An aspartate at the very end of the target's chain marks one edge of this site, beside a helical face of mixed charged and nonpolar side chains. The target is an isochorismatase-like domain-containing protein, and the binder is an antibody Fv. Every structure is modelled and every binding outcome is a prediction drawn from the modelled interface, with nothing measured.

Target: MAIPTISPYPMPQQGDLPENTARWTVDPERAVLLIHDMQRYFLQPFPADESPVTELVANVTLLRQRAAELAVPVVYTAQPGGMTPEQRGLLADFWGPGMTPSPEDRQVVDPIRPTEGDLVLTKWRYSAFHRTALLESMCEQGRDQLIVCGVYAHVGVMATALDAYTHDVQPFLVGDAVADFTLEYHRLALTYVAERCGMAVTTKAVLADLD

Starting design: VH: DVQLQESGPSLVKPSQTLSLTCSVTGDSIERGIWSWIRKFPGNRLEYMGYVIYGGITDYNPSLKSRISITRDTSKNQYYLDLNSVTTEDTATYYCANFPFAYWGQGTLVTVSA VL: DIVLTQSPATLSVTPGNSVSLSCRASQSIRRILHWYQQKSHESPRLLIKFASQSVSGIPSRFSGSGSGTDFTLSINSVETEDFGMYFCQQDRISDVTFGGGTKLEIK

Numbering runs sequentially along each chain rather than by an antibody scheme. Binder residues are marked heavy-chain or light-chain, and unmarked ones are the target's.

In the starting design, the first baseline, the heavy chain covers the helix from T54 to E69 and reaches the loop at D110 and P111. The light chain meets R66, E69, L70, L207 and the terminal D211.

Trial 1 combines heavy-chain I52L + light-chain I32Y, and the predicted interaction with the target suffers badly. In the baseline, heavy-chain I52 in CDR-H2 rests on A58 and L62, while light-chain I32 in CDR-L1 lies against L70 and D211. The variant has no reliable pose. Leucine's different branching or tyrosine's bulk may fit poorly, but the trial cannot separate them.

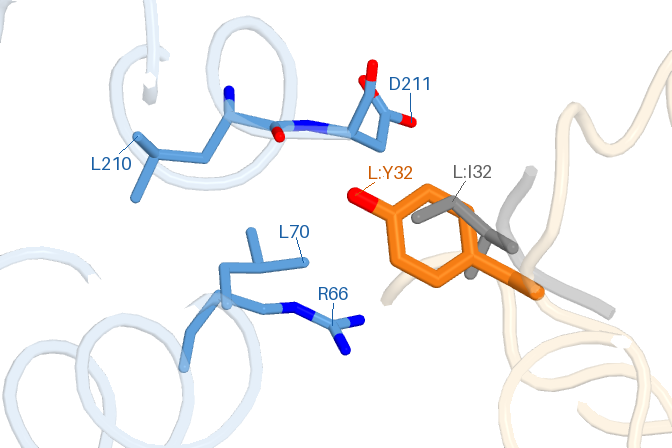
Light-chain I32Y near R66, L70 and D211, with the old side chain gray, the new one orange and target residues blue. These views use one predicted model apiece and draw its polar contacts as dashes; only those that persist from model to model count as bonds in the text.

Trial 2 makes heavy-chain R31K + light-chain D91N, and the modelled complex weakens sharply. Heavy-chain R31 in CDR-H1 lies on D110 and P111, close to the like charge of R113. Light-chain D91 in CDR-L3 forms a salt bridge and a backbone hydrogen bond with R66. Lysine lacks arginine's flat guanidinium group and asparagine lacks aspartate's charge; either could matter, and no dependable pose remains to show which.

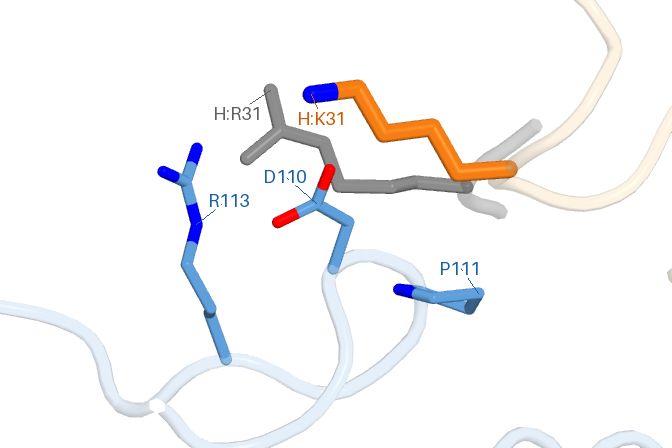
Heavy-chain R31K beside D110, P111 and R113.

Trial 3 is heavy-chain I52V, which is predicted to bind better than the baseline. Valine keeps the contact with A58 and trades L62 for T61. Elsewhere, heavy-chain Y53 gains A58 and light-chain R92 gains D211. Removing one carbon while keeping the beta branch may let CDR-H2 settle more comfortably against the helix. The substitution is carried forward.

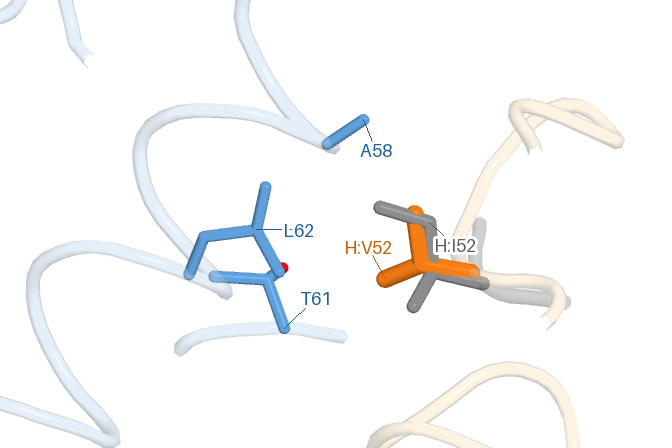
Heavy-chain I52V with A58, T61 and L62.

Trial 4 is light-chain D91I, and the computed interaction suffers. The backbone hydrogen bond to R66 survives, but the salt bridge goes. Light-chain F50 also loses L70, while light-chain R30 picks up P28. Aspartate sits near the like charge of E69, yet pairing with R66 appears to be worth more than relieving that repulsion.

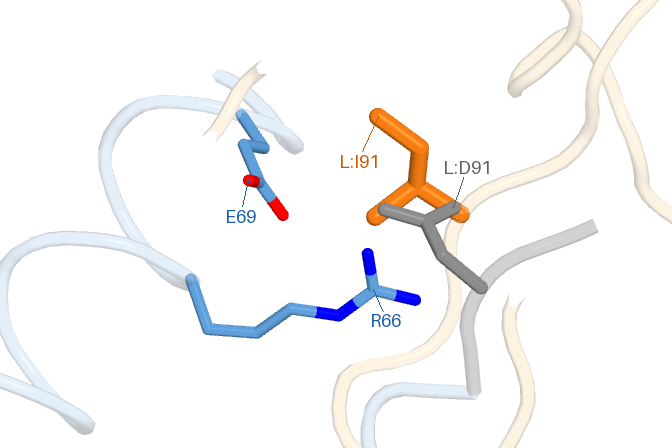
Light-chain D91I next to R66 and E69.

Trial 5 pairs heavy-chain Y53I + light-chain R92Q, and the complex is predicted to weaken greatly. Heavy-chain Y53 spans V57, A58 and P111, linking helix and loop, and light-chain R92 lies against D211. The variant cannot be placed with confidence. Isoleucine may be too short for that span, and glutamine removes a positive charge beside the acidic terminus.

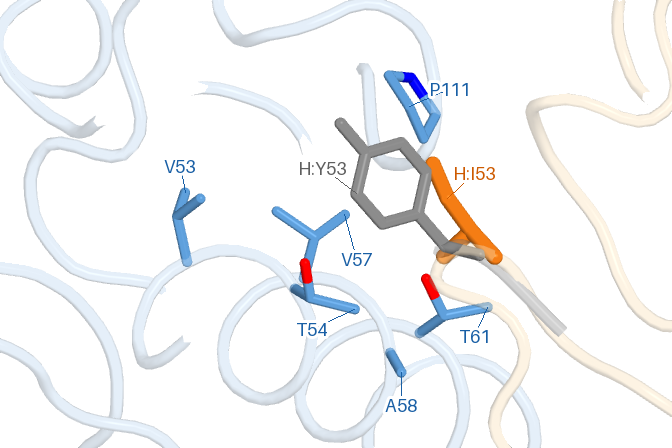
Heavy-chain Y53I among V57, A58 and P111.

Trial 6 introduces heavy-chain E30D + F98W, and by prediction this variant outperforms the baseline. Heavy-chain position 30 only grazes P111 with either acid. In CDR-H3, heavy-chain F98 just brushes Q65, R66 and E69, whereas tryptophan packs against Q65. The larger ring plausibly closes a gap, although neither substitution is tested alone. Both join the baseline.

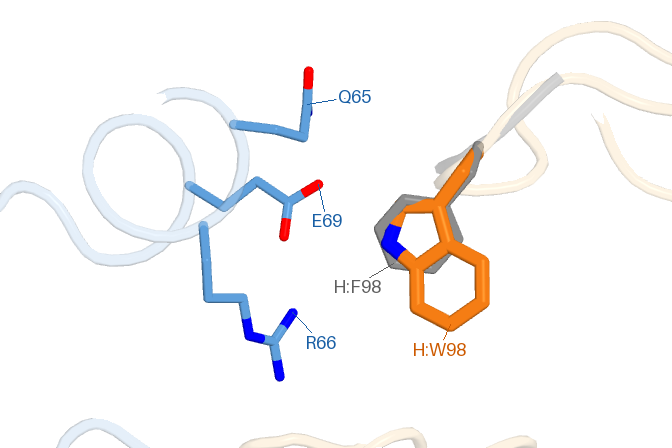
Heavy-chain F98W facing Q65, R66 and E69.

Trial 7 is heavy-chain Y50L, and the modelled interaction suffers heavily. The tyrosine, in CDR-H2, covers L62 in the current baseline, while leucine makes no consistent target contact. Being nonpolar is apparently insufficient here; the ring's reach and shape seem to count.

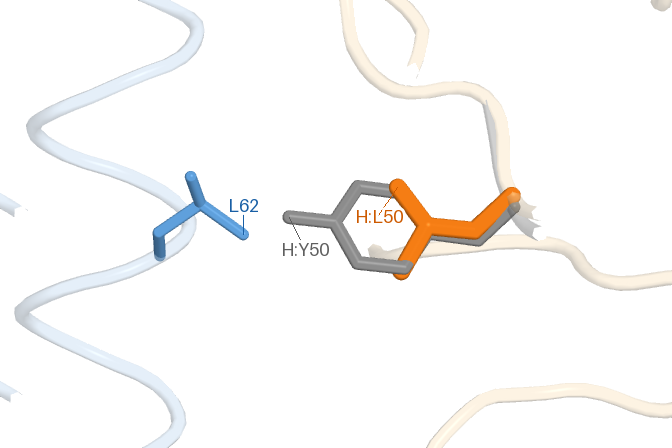
Heavy-chain Y50L and the target's L62.

Trial 8 makes heavy-chain D30E + Y53L, which weakens the computed complex severely. Heavy-chain D30 has only a glancing contact with P111, heavy-chain Y53 bridges V57, A58 and P111, and the variant finds no settled pose. Earlier baselines accommodate the glutamate, so losing the tyrosine is the likelier cause.

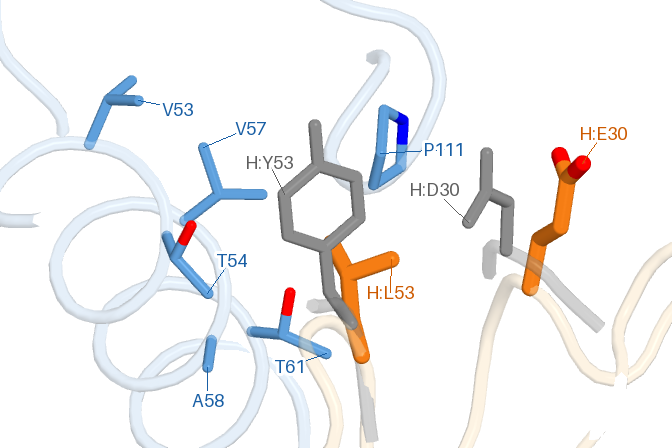
Heavy-chain D30E + Y53L around V57, A58 and P111.

Trial 9 combines light-chain D91K + R92A, and the variant is expected to bind worse than the baseline. Lysine retains the backbone hydrogen bond to R66 but replaces the salt bridge with a like charge. Light-chain R92 packs against D211 and hydrogen-bonds to its backbone, whereas alanine only skims R66 and D211. Light-chain I93 also gives up its backbone hydrogen bond to D211 and touches L207. The result fits trial 4, though both substitutions remove polar contacts.

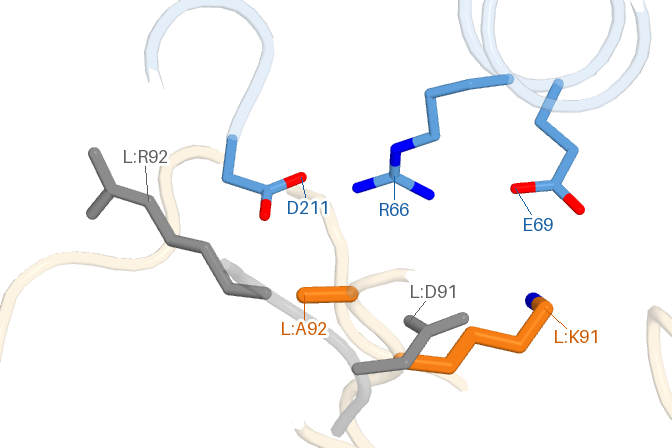
Light-chain D91K + R92A with R66, E69 and D211.

Trial 10 brings heavy-chain G32N + I33D into CDR-H1, and the predicted interaction suffers greatly. Heavy-chain G32 sits at the fringe of T61, and heavy-chain I33 packs against L62 and Q65. No trustworthy pose emerges. Aspartate would put a charge against a leucine, and asparagine could crowd or reshape the loop.

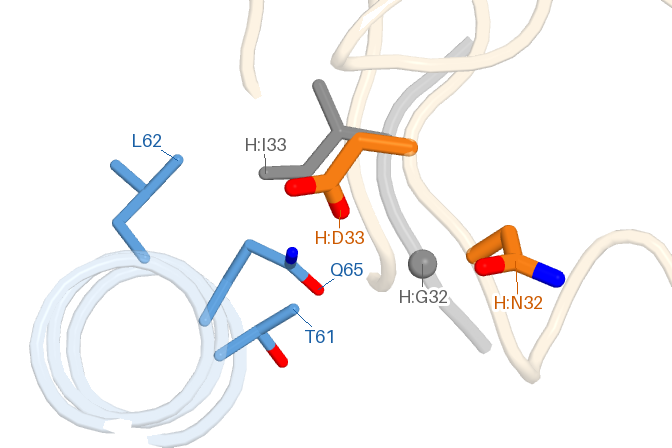
Heavy-chain G32N + I33D, overlaid on the baseline pose, near T61, L62 and Q65.

Trial 11 pairs heavy-chain Y50R + light-chain I93V, and the modelled complex becomes much weaker. Arginine scarcely meets L62, which the tyrosine covers. Valine keeps isoleucine's backbone hydrogen bond to D211 and adds contact with L207, but light-chain R92 loses its own bond to the D211 backbone. Given trial 7, uncovering L62 is a reasonable suspect, though the light-chain substitution may contribute.

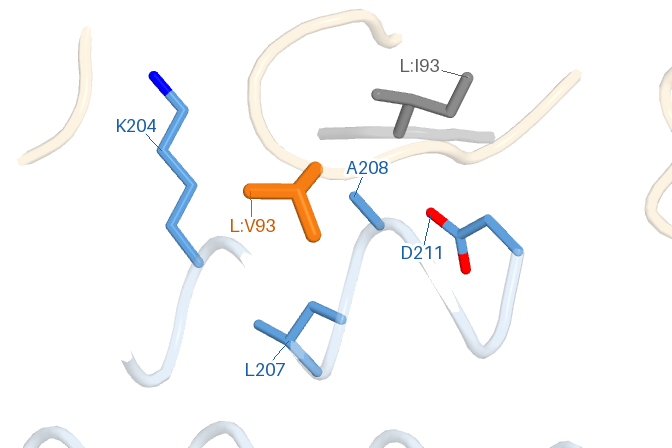
Light-chain I93V beside L207, A208 and D211.

Trial 12 is heavy-chain G54L, predicted to bind far worse than the baseline. This CDR-H2 glycine lies just within reach of T54, and the leucine variant has no convincing pose. So light a contact does not explain the loss. There may be no room for leucine, or the turn may need glycine's backbone freedom.

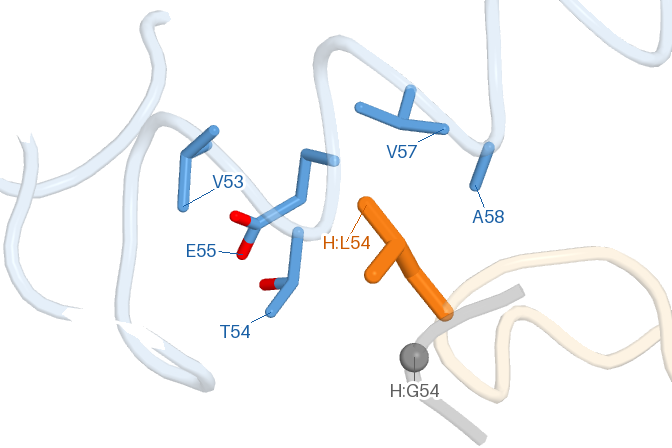
Heavy-chain G54L, overlaid on the baseline pose, with V53, T54, E55, V57 and A58.

Trial 13 is light-chain I93L, and the computed interaction benefits. The backbone hydrogen bond to D211 persists, and leucine adds packing against A208. Branching one carbon farther from the backbone probably lets it reach this small nonpolar spot on the terminal helix. The substitution enters the baseline.

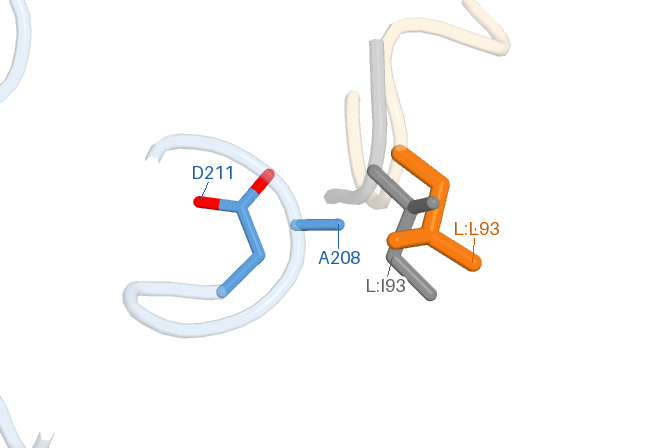
Light-chain I93L with A208 and D211.

Trial 14 makes heavy-chain R31L + Y53L, and the complex is expected to weaken drastically. In the baseline, heavy-chain R31 lies along D110, P111 and R113, and heavy-chain Y53 covers V57, A58 and P111. Both contacts with the proline are altered at once, and the pose becomes uncertain. Removing the like charge near R113 does not rescue the variant, perhaps because leucine lacks the reach of either original residue.

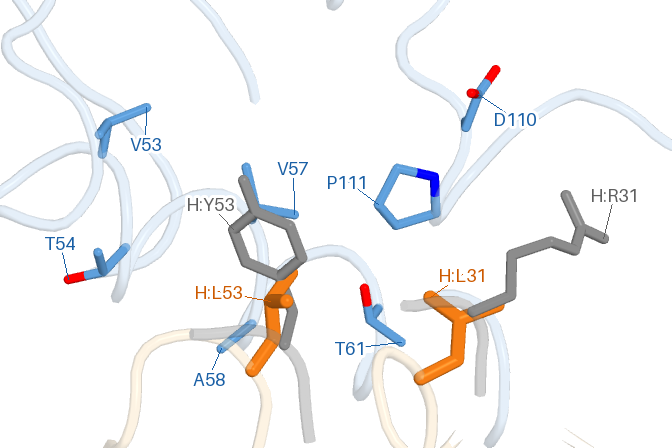
Heavy-chain R31L + Y53L near V57, A58, D110 and P111.

Trial 15 combines light-chain F50Y + L93T, and predicted binding falls far below the baseline. In CDR-L2, tyrosine preserves phenylalanine's packing on E69 and L70 and adds a hydrogen bond to E69. Threonine, however, loses both the A208 contact and the backbone hydrogen bond to D211. The visible losses point to light-chain position 93, although a cost from the new hydroxyl at light-chain position 50 cannot be excluded.

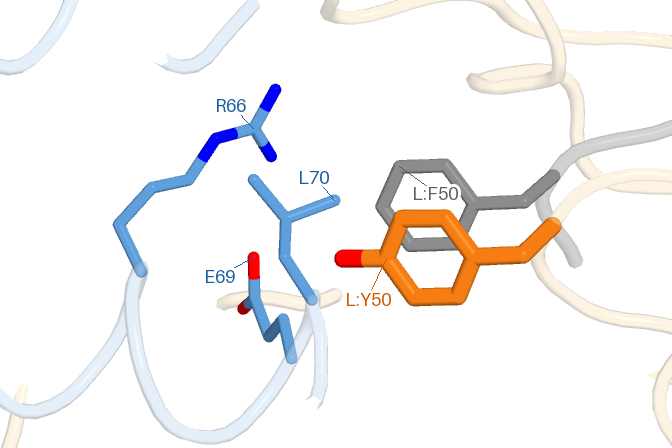
Light-chain F50Y against R66, E69 and L70.

The best design overall is the trial 13 variant, carrying heavy-chain E30D + I52V + F98W and light-chain I93L. It is predicted to bind far better than the starting design, with a confidently modelled interface in which heavy-chain W98 also hydrogen-bonds to E69.

Final design: VH: DVQLQESGPSLVKPSQTLSLTCSVTGDSIDRGIWSWIRKFPGNRLEYMGYVVYGGITDYNPSLKSRISITRDTSKNQYYLDLNSVTTEDTATYYCANWPFAYWGQGTLVTVSA VL: DIVLTQSPATLSVTPGNSVSLSCRASQSIRRILHWYQQKSHESPRLLIKFASQSVSGIPSRFSGSGSGTDFTLSINSVETEDFGMYFCQQDRLSDVTFGGGTKLEIK

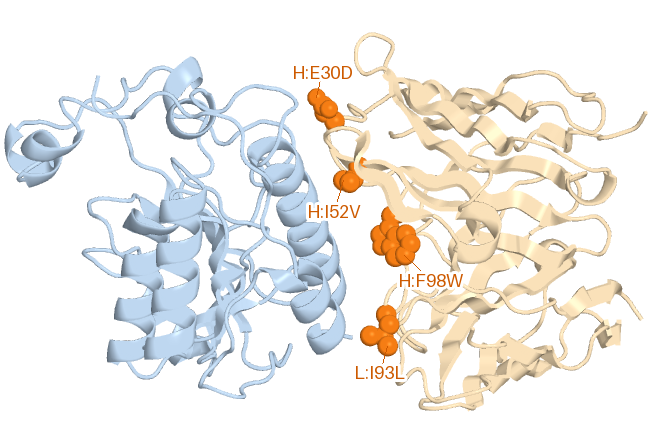
The final complex, with the target pale blue, the binder pale orange and side chains that differ from the start shown as orange spheres.

Along the helix from T54 to Q65, the predictions favor closely fitted nonpolar and aromatic heavy-chain residues: tyrosine at 50 over L62, a compact valine at 52 against T61, and glycine at 54. Tyrosine at 53 links V57 and A58 to P111, and every variant lacking it fares far worse, though always with a second substitution. Tryptophan at 98, gained together with aspartate at 30, meets Q65 and E69. Heavy-chain R31, I33, I56 and P99 complete this surface, with no isolated test of their roles.

On the light chain, the predictions favor aspartate at 91 opposite R66 and leucine at 93 against A208. The best design also keeps light-chain F50 over E69 and L70, and surrounds D211 with light-chain R30, I32 and R92. The modelled results argue against aliphatic replacements for the heavy-chain tyrosines, bulk at heavy-chain 54, loss of the acid facing R66, and substitutions that give up hydrogen bonds to D211.